The target was a bacterial DUF4258 domain-containing protein.

Target sequence: MEINNIRDAVRDMRLVWNKHILERMMKRGVSREEVKQAILYGEIIEEYPNDYPFPSCLILYNHLRPLHIVAAYSEENRNAYIITAYIPDSDHFESDLKTRRVQ

Starting minibinder sequence: MSKLLIESLLDVEGGSWDGEKFKRLAEEIAEKVGIDVNYLFLNVMSAIKDLFEAEELSGKTQVQYIDYGKFVVKVIKPPDSNKVLVELIEKQ

Structure prediction before any mutation:
């Protein structure tokens, strides 16, 4: 996954939202602007190259508060798709916000 | 009375799952619903990732719904499980 492709999609207004994720973002108090900033300046911490229909990645951005973004990218149409966005917590990740807890 | 048309169990590991099984499931659902398979896939992918990555852990079964009018897709996560049940239901 090339992070620059996703960043270019943000800069070129090719970032796609769906109703399902926007509703959940609203409940979590996560704004579209935070998601854009997390993509532009965040760090890929996991990659899912076998995700269908498009490969995806997990991005961490820890600026004013930690944020996890899952984004997919289509090389065919050059769109980036927001799959989910949330504030990471200690139930799923260790204190570095990058290492999954084993249960 | 609603009618269960399709039901499939997916294994999810570290936020990822079997892409071939999911692709076949998505194609079958999209054909029955009559929508673009990529949009169906992205919406179901959002629900699954959300259940495993974003929602707080709970001792209860969690469900997300994706409404397509005559049809609904349910994504069901049992507690303490690495599995998701995906169902296509035709509304009455």
């Amino acid at each position: 996954m090339e992070i620059n492709n996703i960043r270019d999609a943000v800069r070129d207004m090719r970032l796609v939202w769906n109703k399902h994720i926007l509703e959940r973002m609203m409940k979590r108090g996560v704004s579209r602007e935070e998601v854009k900033q997390a993509i532009l300046y965040g760090e890929i911490i996991e990659e899912y190259p076998n995700d269908y229909p498009f490969p995806s990645c997990l991005i961490l951005y820890n600026h004013l508060r930690p944020l996890h973004i899952v984004a997919a990218y289509s090389e065919e149409n050059r769109n980036a798709y927001i799959i989910t966005a949330y504030i990471p917590d200690s139930d799923h990740f260790e204190s570095d916000l990058k290492t999954r807890r084993v249960q | 009375m609603s009618k269960l048309l399709i039901e499939s169990l997916l294994d999810v590991e570290g936020g990822s799952w079997d892409g071939e099984k999911f692709k076949r499931l998505a194609e079958e659902i999209a054909e029955k619903v009559g929508i673009d398979v990529n949009y169906l896939f992205l919406n179901v992918m959002s629900a699954i990732k959300d259940l495993f990555e974003a929602e707080e852990l709970s001792g209860k079964t969690q469900v997300q719904y994706i409404d397509y009018g005559k049809f609904v897709v349910k994504v069901i996560k049992p507690p303490d499980s690495n599995k998701v049940l995906v169902e296509l239901i035709e509304k009455q």

All structures and effects on binding were computed rather than measured, and these predictions may be mistaken.

## Candidate 1

Mutating binder phenylalanine 41 to tyrosine and glutamate 56 to aspartate left predicted binding about the same. At position 41, in helix 2, either ring lay against target Tyr52 and Pro53. Loop residue Glu56 had only grazed target Asp89 and Asp91, and the shorter Asp56 made no lasting contact. The starting design remained the baseline.

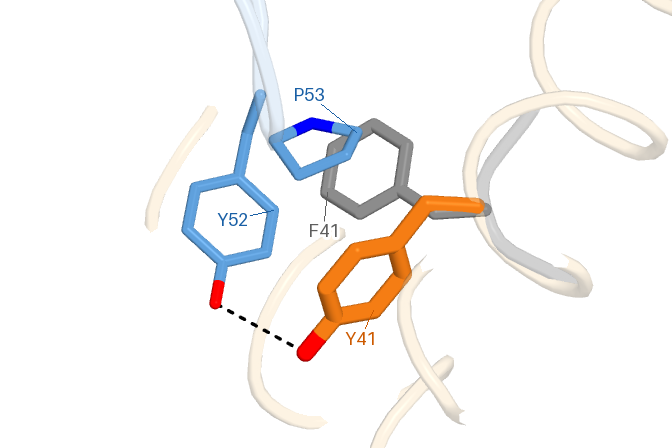
Phenylalanine 41 to tyrosine beside target Tyr52 and Pro53, with the old side chain in gray, the new one in orange and target residues in blue. Each close-up shows one of several predicted models, with close polar atoms joined by dashes; the text goes by what most predictions agree on, which may be fewer bonds.

## Candidate 2

With phenylalanine 52 mutated to isoleucine in helix 2, the design was predicted to bind worse than the baseline. Phe52 had hydrogen-bonded to target His92 through its backbone, and the variant could not be placed reliably on the target. That bond requires no particular side chain, so the contacts did not explain the loss.

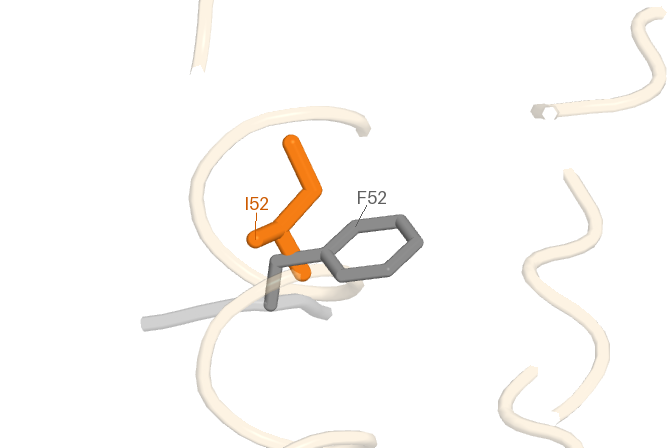
Phenylalanine 52 to isoleucine, with no target residue near enough to be drawn.

## Candidate 3

Two helix 2 mutations, asparagine 43 to tyrosine and serine 46 to tryptophan, gave a candidate predicted to bind far worse. Asn43 had hydrogen-bonded to target Asn18, while Ser46 had sat against target Ile83 and hydrogen-bonded to its backbone. No dependable bound structure emerged. Large rings probably did not fit where small polar groups had approached so closely, although the two effects were not separated.

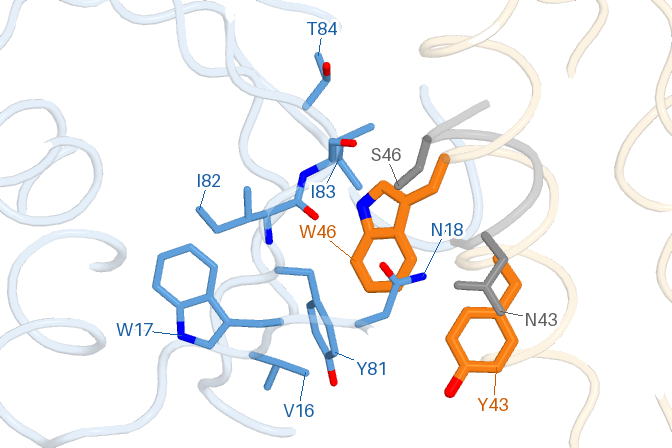
Asparagine 43 to tyrosine and serine 46 to tryptophan, near target Asn18, Tyr81 and Ile83.

## Candidate 4

The binder was predicted to bind much worse after mutation of aspartate 50 to tyrosine. From helix 2, Asp50 had formed salt bridges with Arg24 and Arg28 on a target helix and a hydrogen bond with target Thr84. The variant's position was uncertain. A bulky, neutral ring presumably could not replace a compact carboxylate at this positively charged patch.

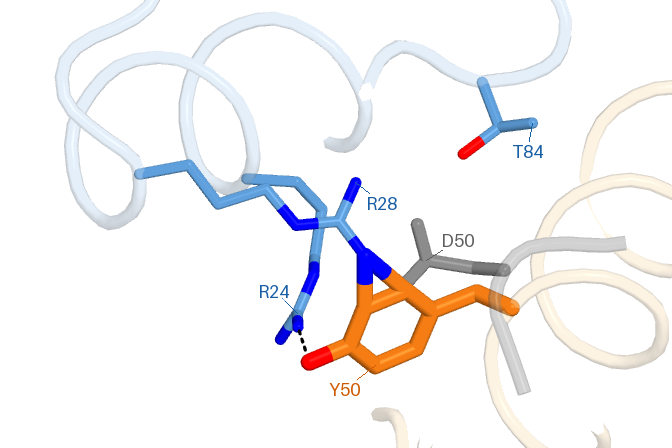
Aspartate 50 to tyrosine, with target Arg24, Arg28 and Thr84.

## Candidate 5

This candidate combined leucine 42 to phenylalanine with aspartate 50 to tryptophan, and was predicted to bind far worse. In the baseline, Leu42 of helix 2 nestled against target Pro53, Phe54 and Tyr81, whereas the variant had no well-defined placement. Removing the Asp50 charge may have been enough to cause the drop, as in candidate 4, so the effect of Phe42 remained unknown.

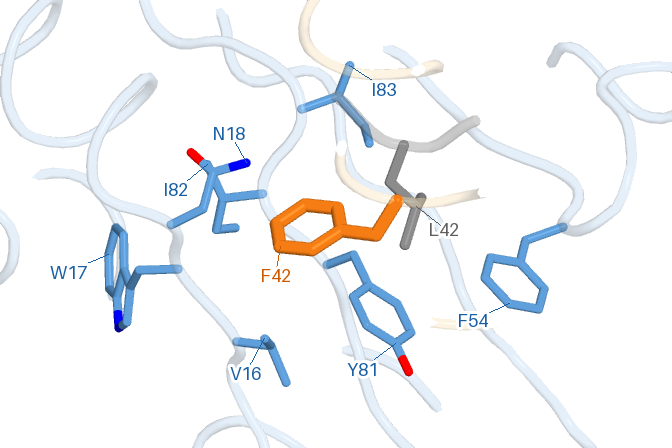
Leucine 42 to phenylalanine, among target residues including Phe54, Tyr81 and Ile83.

## Candidate 6

Leucine 42 to valine alone produced a design predicted to bind far worse. No reliable complex was obtained. Valine is hydrophobic but shorter than leucine, and it may have failed to reach target Pro53, Phe54 and Tyr81. Its branching next to the backbone also suits a helix less well.

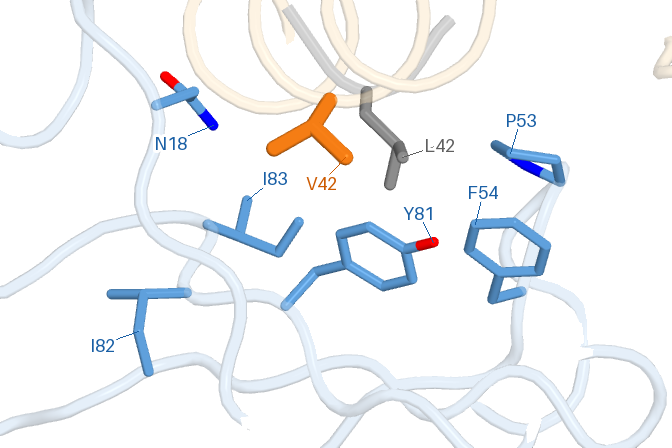
Leucine 42 to valine, facing target Pro53, Phe54, Tyr81 and their neighbours.

## Candidate 7

When glycine 19 to isoleucine in helix 1 was paired with glutamine 64 to aspartate in strand 2, the binder was predicted to bind worse. Gly19 had only brushed target Asn50, and Gln64 had lightly touched target His20 and Arg24. The variant's binding mode was unresolved, and these marginal contacts offered no clear explanation.

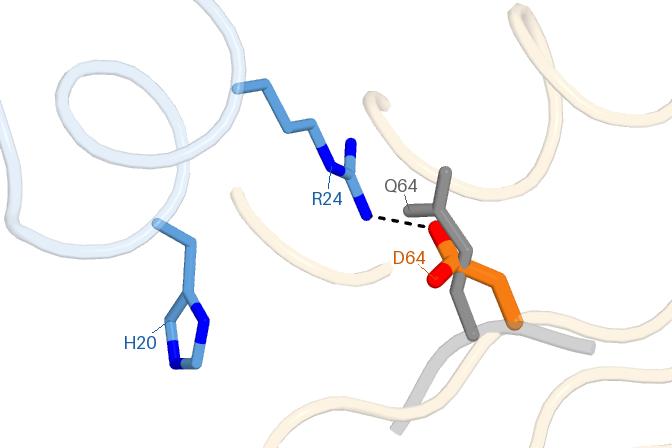
Glutamine 64 to aspartate, near target His20 and Arg24.

## Candidate 8

Carrying both leucine 42 to valine and methionine 45 to isoleucine, this candidate was predicted to bind much worse. Met45, a helical turn from Leu42, had rested on target Asp51 and Ile83. The variant could not be positioned with confidence. Because Val42 had already caused a large loss alone, the result said little about Ile45.

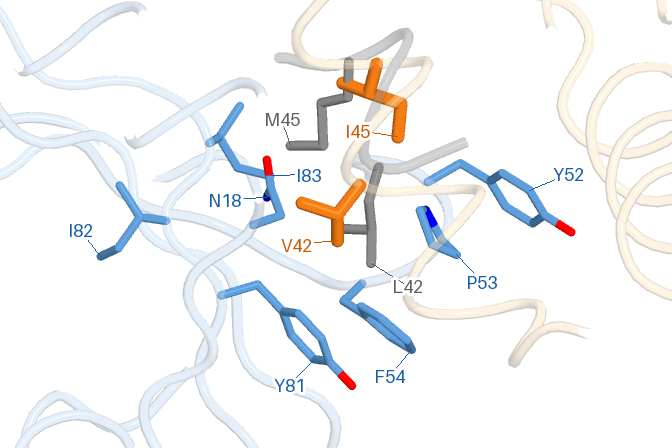
Leucine 42 to valine and methionine 45 to isoleucine, near target Pro53, Phe54, Tyr81 and Ile83.

## Candidate 9

Mutation of glutamate 55 to tyrosine gave a design predicted to bind far worse than the baseline, which was still the starting sequence. In the loop after helix 2, Glu55 had made a salt bridge with target Arg28 and used its backbone to hydrogen-bond to target His92. The variant lacked a trustworthy bound structure. Loss of the negative charge beside that arginine was a likely cause.

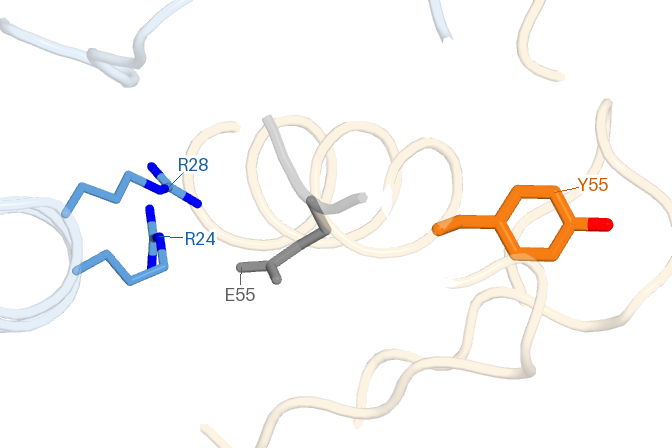
Glutamate 55 to tyrosine near target Arg24 and Arg28, with the variant superimposed on the earlier design's pose.

## Candidate 10

With phenylalanine 52 to isoleucine and glutamate 56 to proline together, the design was predicted to bind far better and became the baseline. Ile52 kept the backbone hydrogen bond to target His92, while Pro56 skimmed target Asp89, Asp91 and His92. Elsewhere, binder Ser16 gained a hydrogen bond to target Asp51, and binder Glu53 settled against target Arg100 but came near the like-charged target Glu46. Binder Asp50 lost its packing against target Arg24.

Since Ile52 alone had been unfavorable, Pro56 appeared to make the difference, though it was never tested with Phe52. Proline may have stiffened the loop while removing a negative charge near the target's aspartates, a charge that Asp56 in candidate 1 had retained.

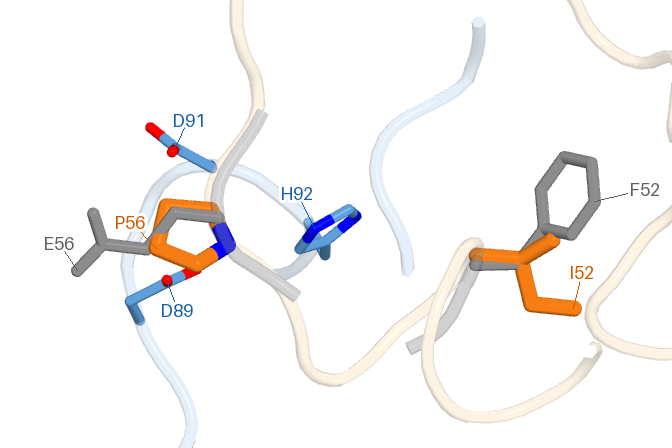
Phenylalanine 52 to isoleucine and glutamate 56 to proline, with target Asp89, Asp91 and His92.

## Candidate 11

Adding glutamate 53 to asparagine in helix 2 yielded a candidate predicted to bind better, and the mutation was carried forward. Asn53 kept the hydrogen bond and packing with target Tyr86, exchanged the salt bridge and packing with target Arg100 for a hydrogen bond, and gained contact with target Phe93. Binder Gln64 also switched its hydrogen bond from target His20 to Arg24. The neutral amide probably helped by preserving polar contacts without repelling target Glu46.

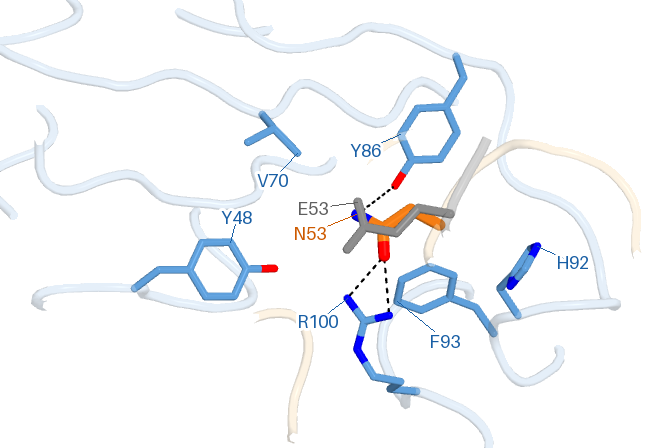
Glutamate 53 to asparagine, among target residues including Tyr86, Phe93 and Arg100.

## Candidate 12

Methionine 45 to leucine made little difference to predicted binding and was not retained. Leu45 still lay against target Ile83 but no longer against Asp51. This suggested that the hydrophobic contact was the more useful one and that either side chain could supply it.

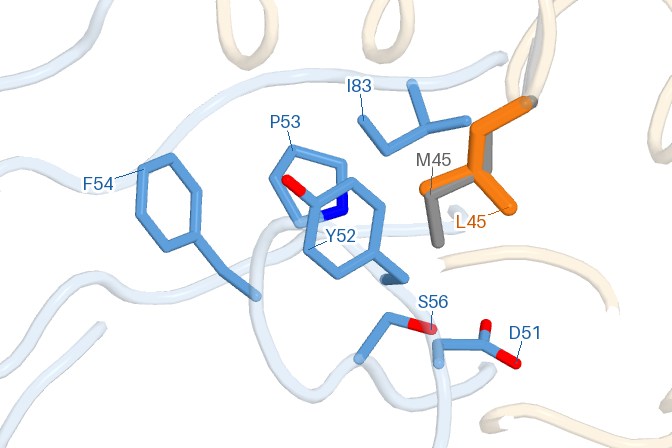
Methionine 45 to leucine, with target Asp51, Ile83 and nearby residues.

## Candidate 13

The design was predicted to bind worse with tyrosine 39 to phenylalanine and lysine 49 to threonine, both in helix 2. Position 39 lost a faint contact with target Tyr81. Lys49 had formed a salt bridge with target Asp51 and stretched along Val70 and Ile83, whereas Thr49 met target Val70 and Thr84. The missing salt bridge was a plausible cause, but neither mutation was tested alone.

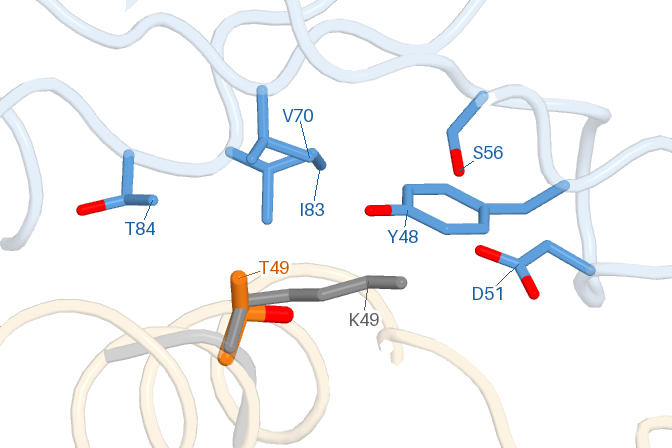
Lysine 49 to threonine, near target Asp51, Val70, Ile83 and Thr84.

## Candidate 14

After the loop mutation glycine 15 to isoleucine, the binder was predicted to bind much worse. Gly15 had lightly touched target Glu46, Tyr48 and Arg100, while Ile15 instead grazed target Asn50 and Asp51. Binder Ser16 lost its packing with target Tyr48 and its hydrogen bond to Asp51, and binder Phe22 lost its packing with target Tyr52. The loop may have needed glycine's small size or backbone freedom to position these residues.

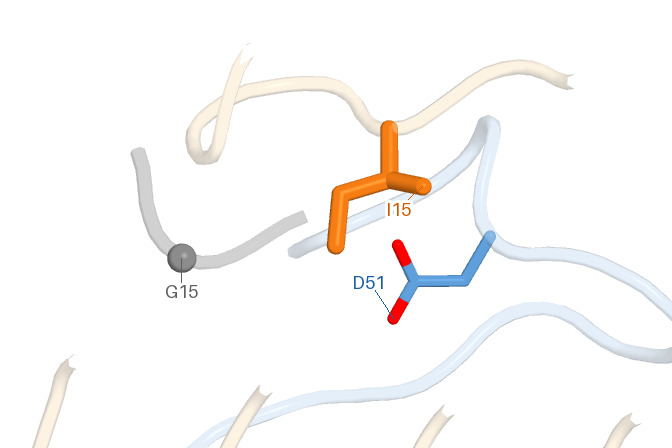
Glycine 15 to isoleucine beside target Asp51, with the old binder superimposed on the new pose.

## Candidate 15

With isoleucine 52 mutated to valine, the candidate was predicted to bind about as well as the baseline, which was kept. The backbone hydrogen bond to target His92 persisted, and the extra carbon of isoleucine appeared to add little.

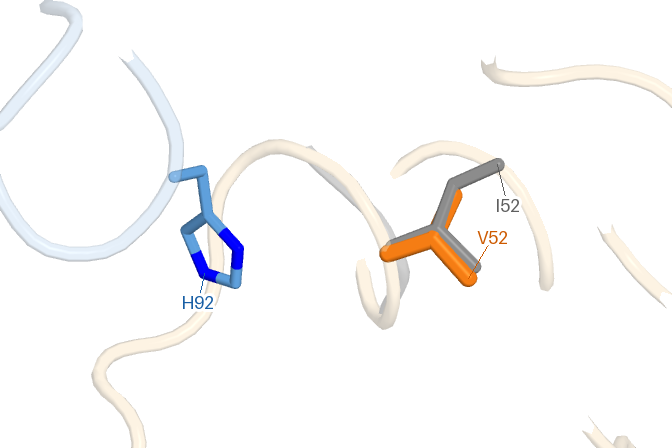
Isoleucine 52 to valine, next to target His92.

## Candidate 16

Lysine 23 to methionine in helix 1, combined with isoleucine 52 to tyrosine, gave a design predicted to bind far worse. Met23 lay against target Tyr52, as lysine had. The binder's new Tyr52 made backbone hydrogen bonds to target Arg100 as well as His92. Binder Trp17 gained packing with target Asp51, but binder Ser16 and Asn53 lost theirs with target Tyr48 and Phe93, respectively. These indirect losses may have mattered, although they could not be assigned to either mutation.

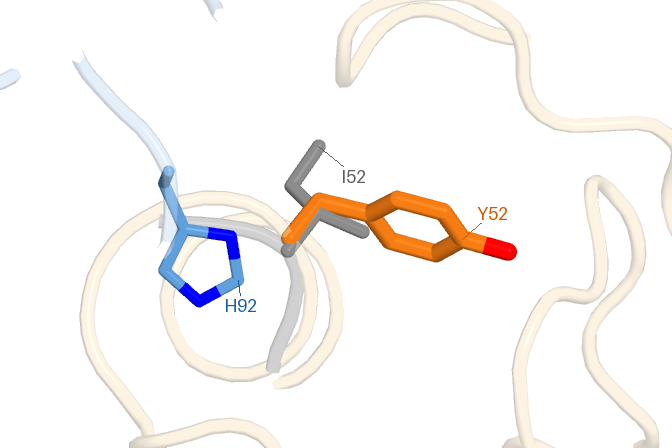
Isoleucine 52 to tyrosine, next to target His92.

## Candidate 17

On mutation of phenylalanine 41 to alanine, the design was predicted to bind better and became the baseline. In the preceding baseline Phe41 had rested only on target Tyr52, whereas Ala41 met both Tyr52 and Pro53. A small, helix-favoring residue may have let helix 2 sit more snugly against this target loop. That reading also fitted the neutral result of candidate 1, which had exchanged one ring for another.

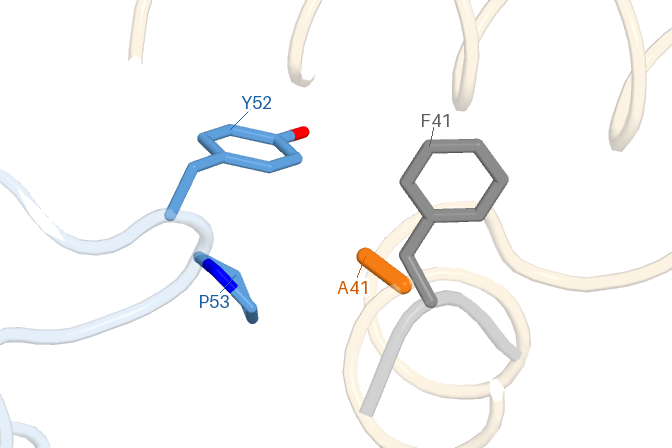
Phenylalanine 41 to alanine, beside target Tyr52 and Pro53.

## Final design

Candidate 17 ranked highest and was predicted to bind far better than the starting design. It carried phenylalanine 41 to alanine, phenylalanine 52 to isoleucine, glutamate 53 to asparagine and glutamate 56 to proline.

Final sequence: MSKLLIESLLDVEGGSWDGEKFKRLAEEIAEKVGIDVNYLALNVMSAIKDLINAEPLSGKTQVQYIDYGKFVVKVIKPPDSNKVLVELIEKQ

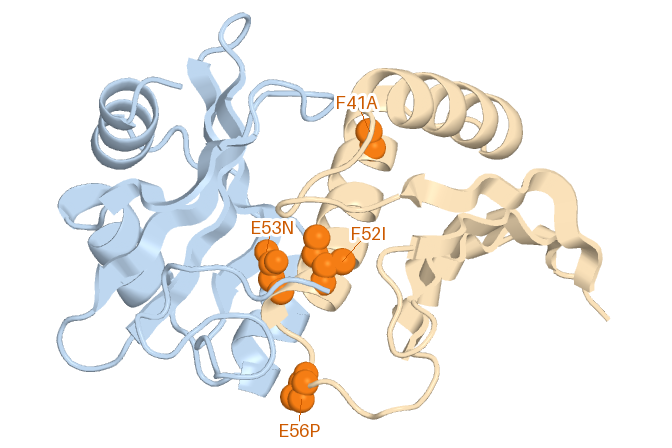
The whole final complex, with the target in pale blue, the binder in pale orange and side chains that differ from the start as orange spheres.

## What the predictions favored

Binder helix 2 and the following loop carried most of the modelled interface. Against the target surface formed by Tyr52, Pro53, Phe54, Tyr81 and Ile83, the predictions favored closely fitting hydrophobic residues: a small alanine at binder position 41, leucine at 42, and methionine or leucine at 45. Beside these, they supported keeping the small hydrogen-bonding pair Asn43 and Ser46.

The preferred charge depended on the local target surface. Acidic binder residues at 50 and 55 suited the target's Arg24 and Arg28 patch, and lysine at 49 probably suited target Asp51. A neutral amide was preferred at binder position 53, near target Glu46. Proline at 56, beside target Asp89 and Asp91, was favored in combination with isoleucine or valine at 52, a position that contacted the target through its backbone.

The predictions argued against shortening binder Leu42 to valine, replacing the acids at 50 or 55 with aromatic rings, and exchanging Gly15 for a bulky residue such as isoleucine. Large rings at 43 and 46, threonine at 49 and tyrosine at 52 were also disfavored, although that evidence came only from paired mutations.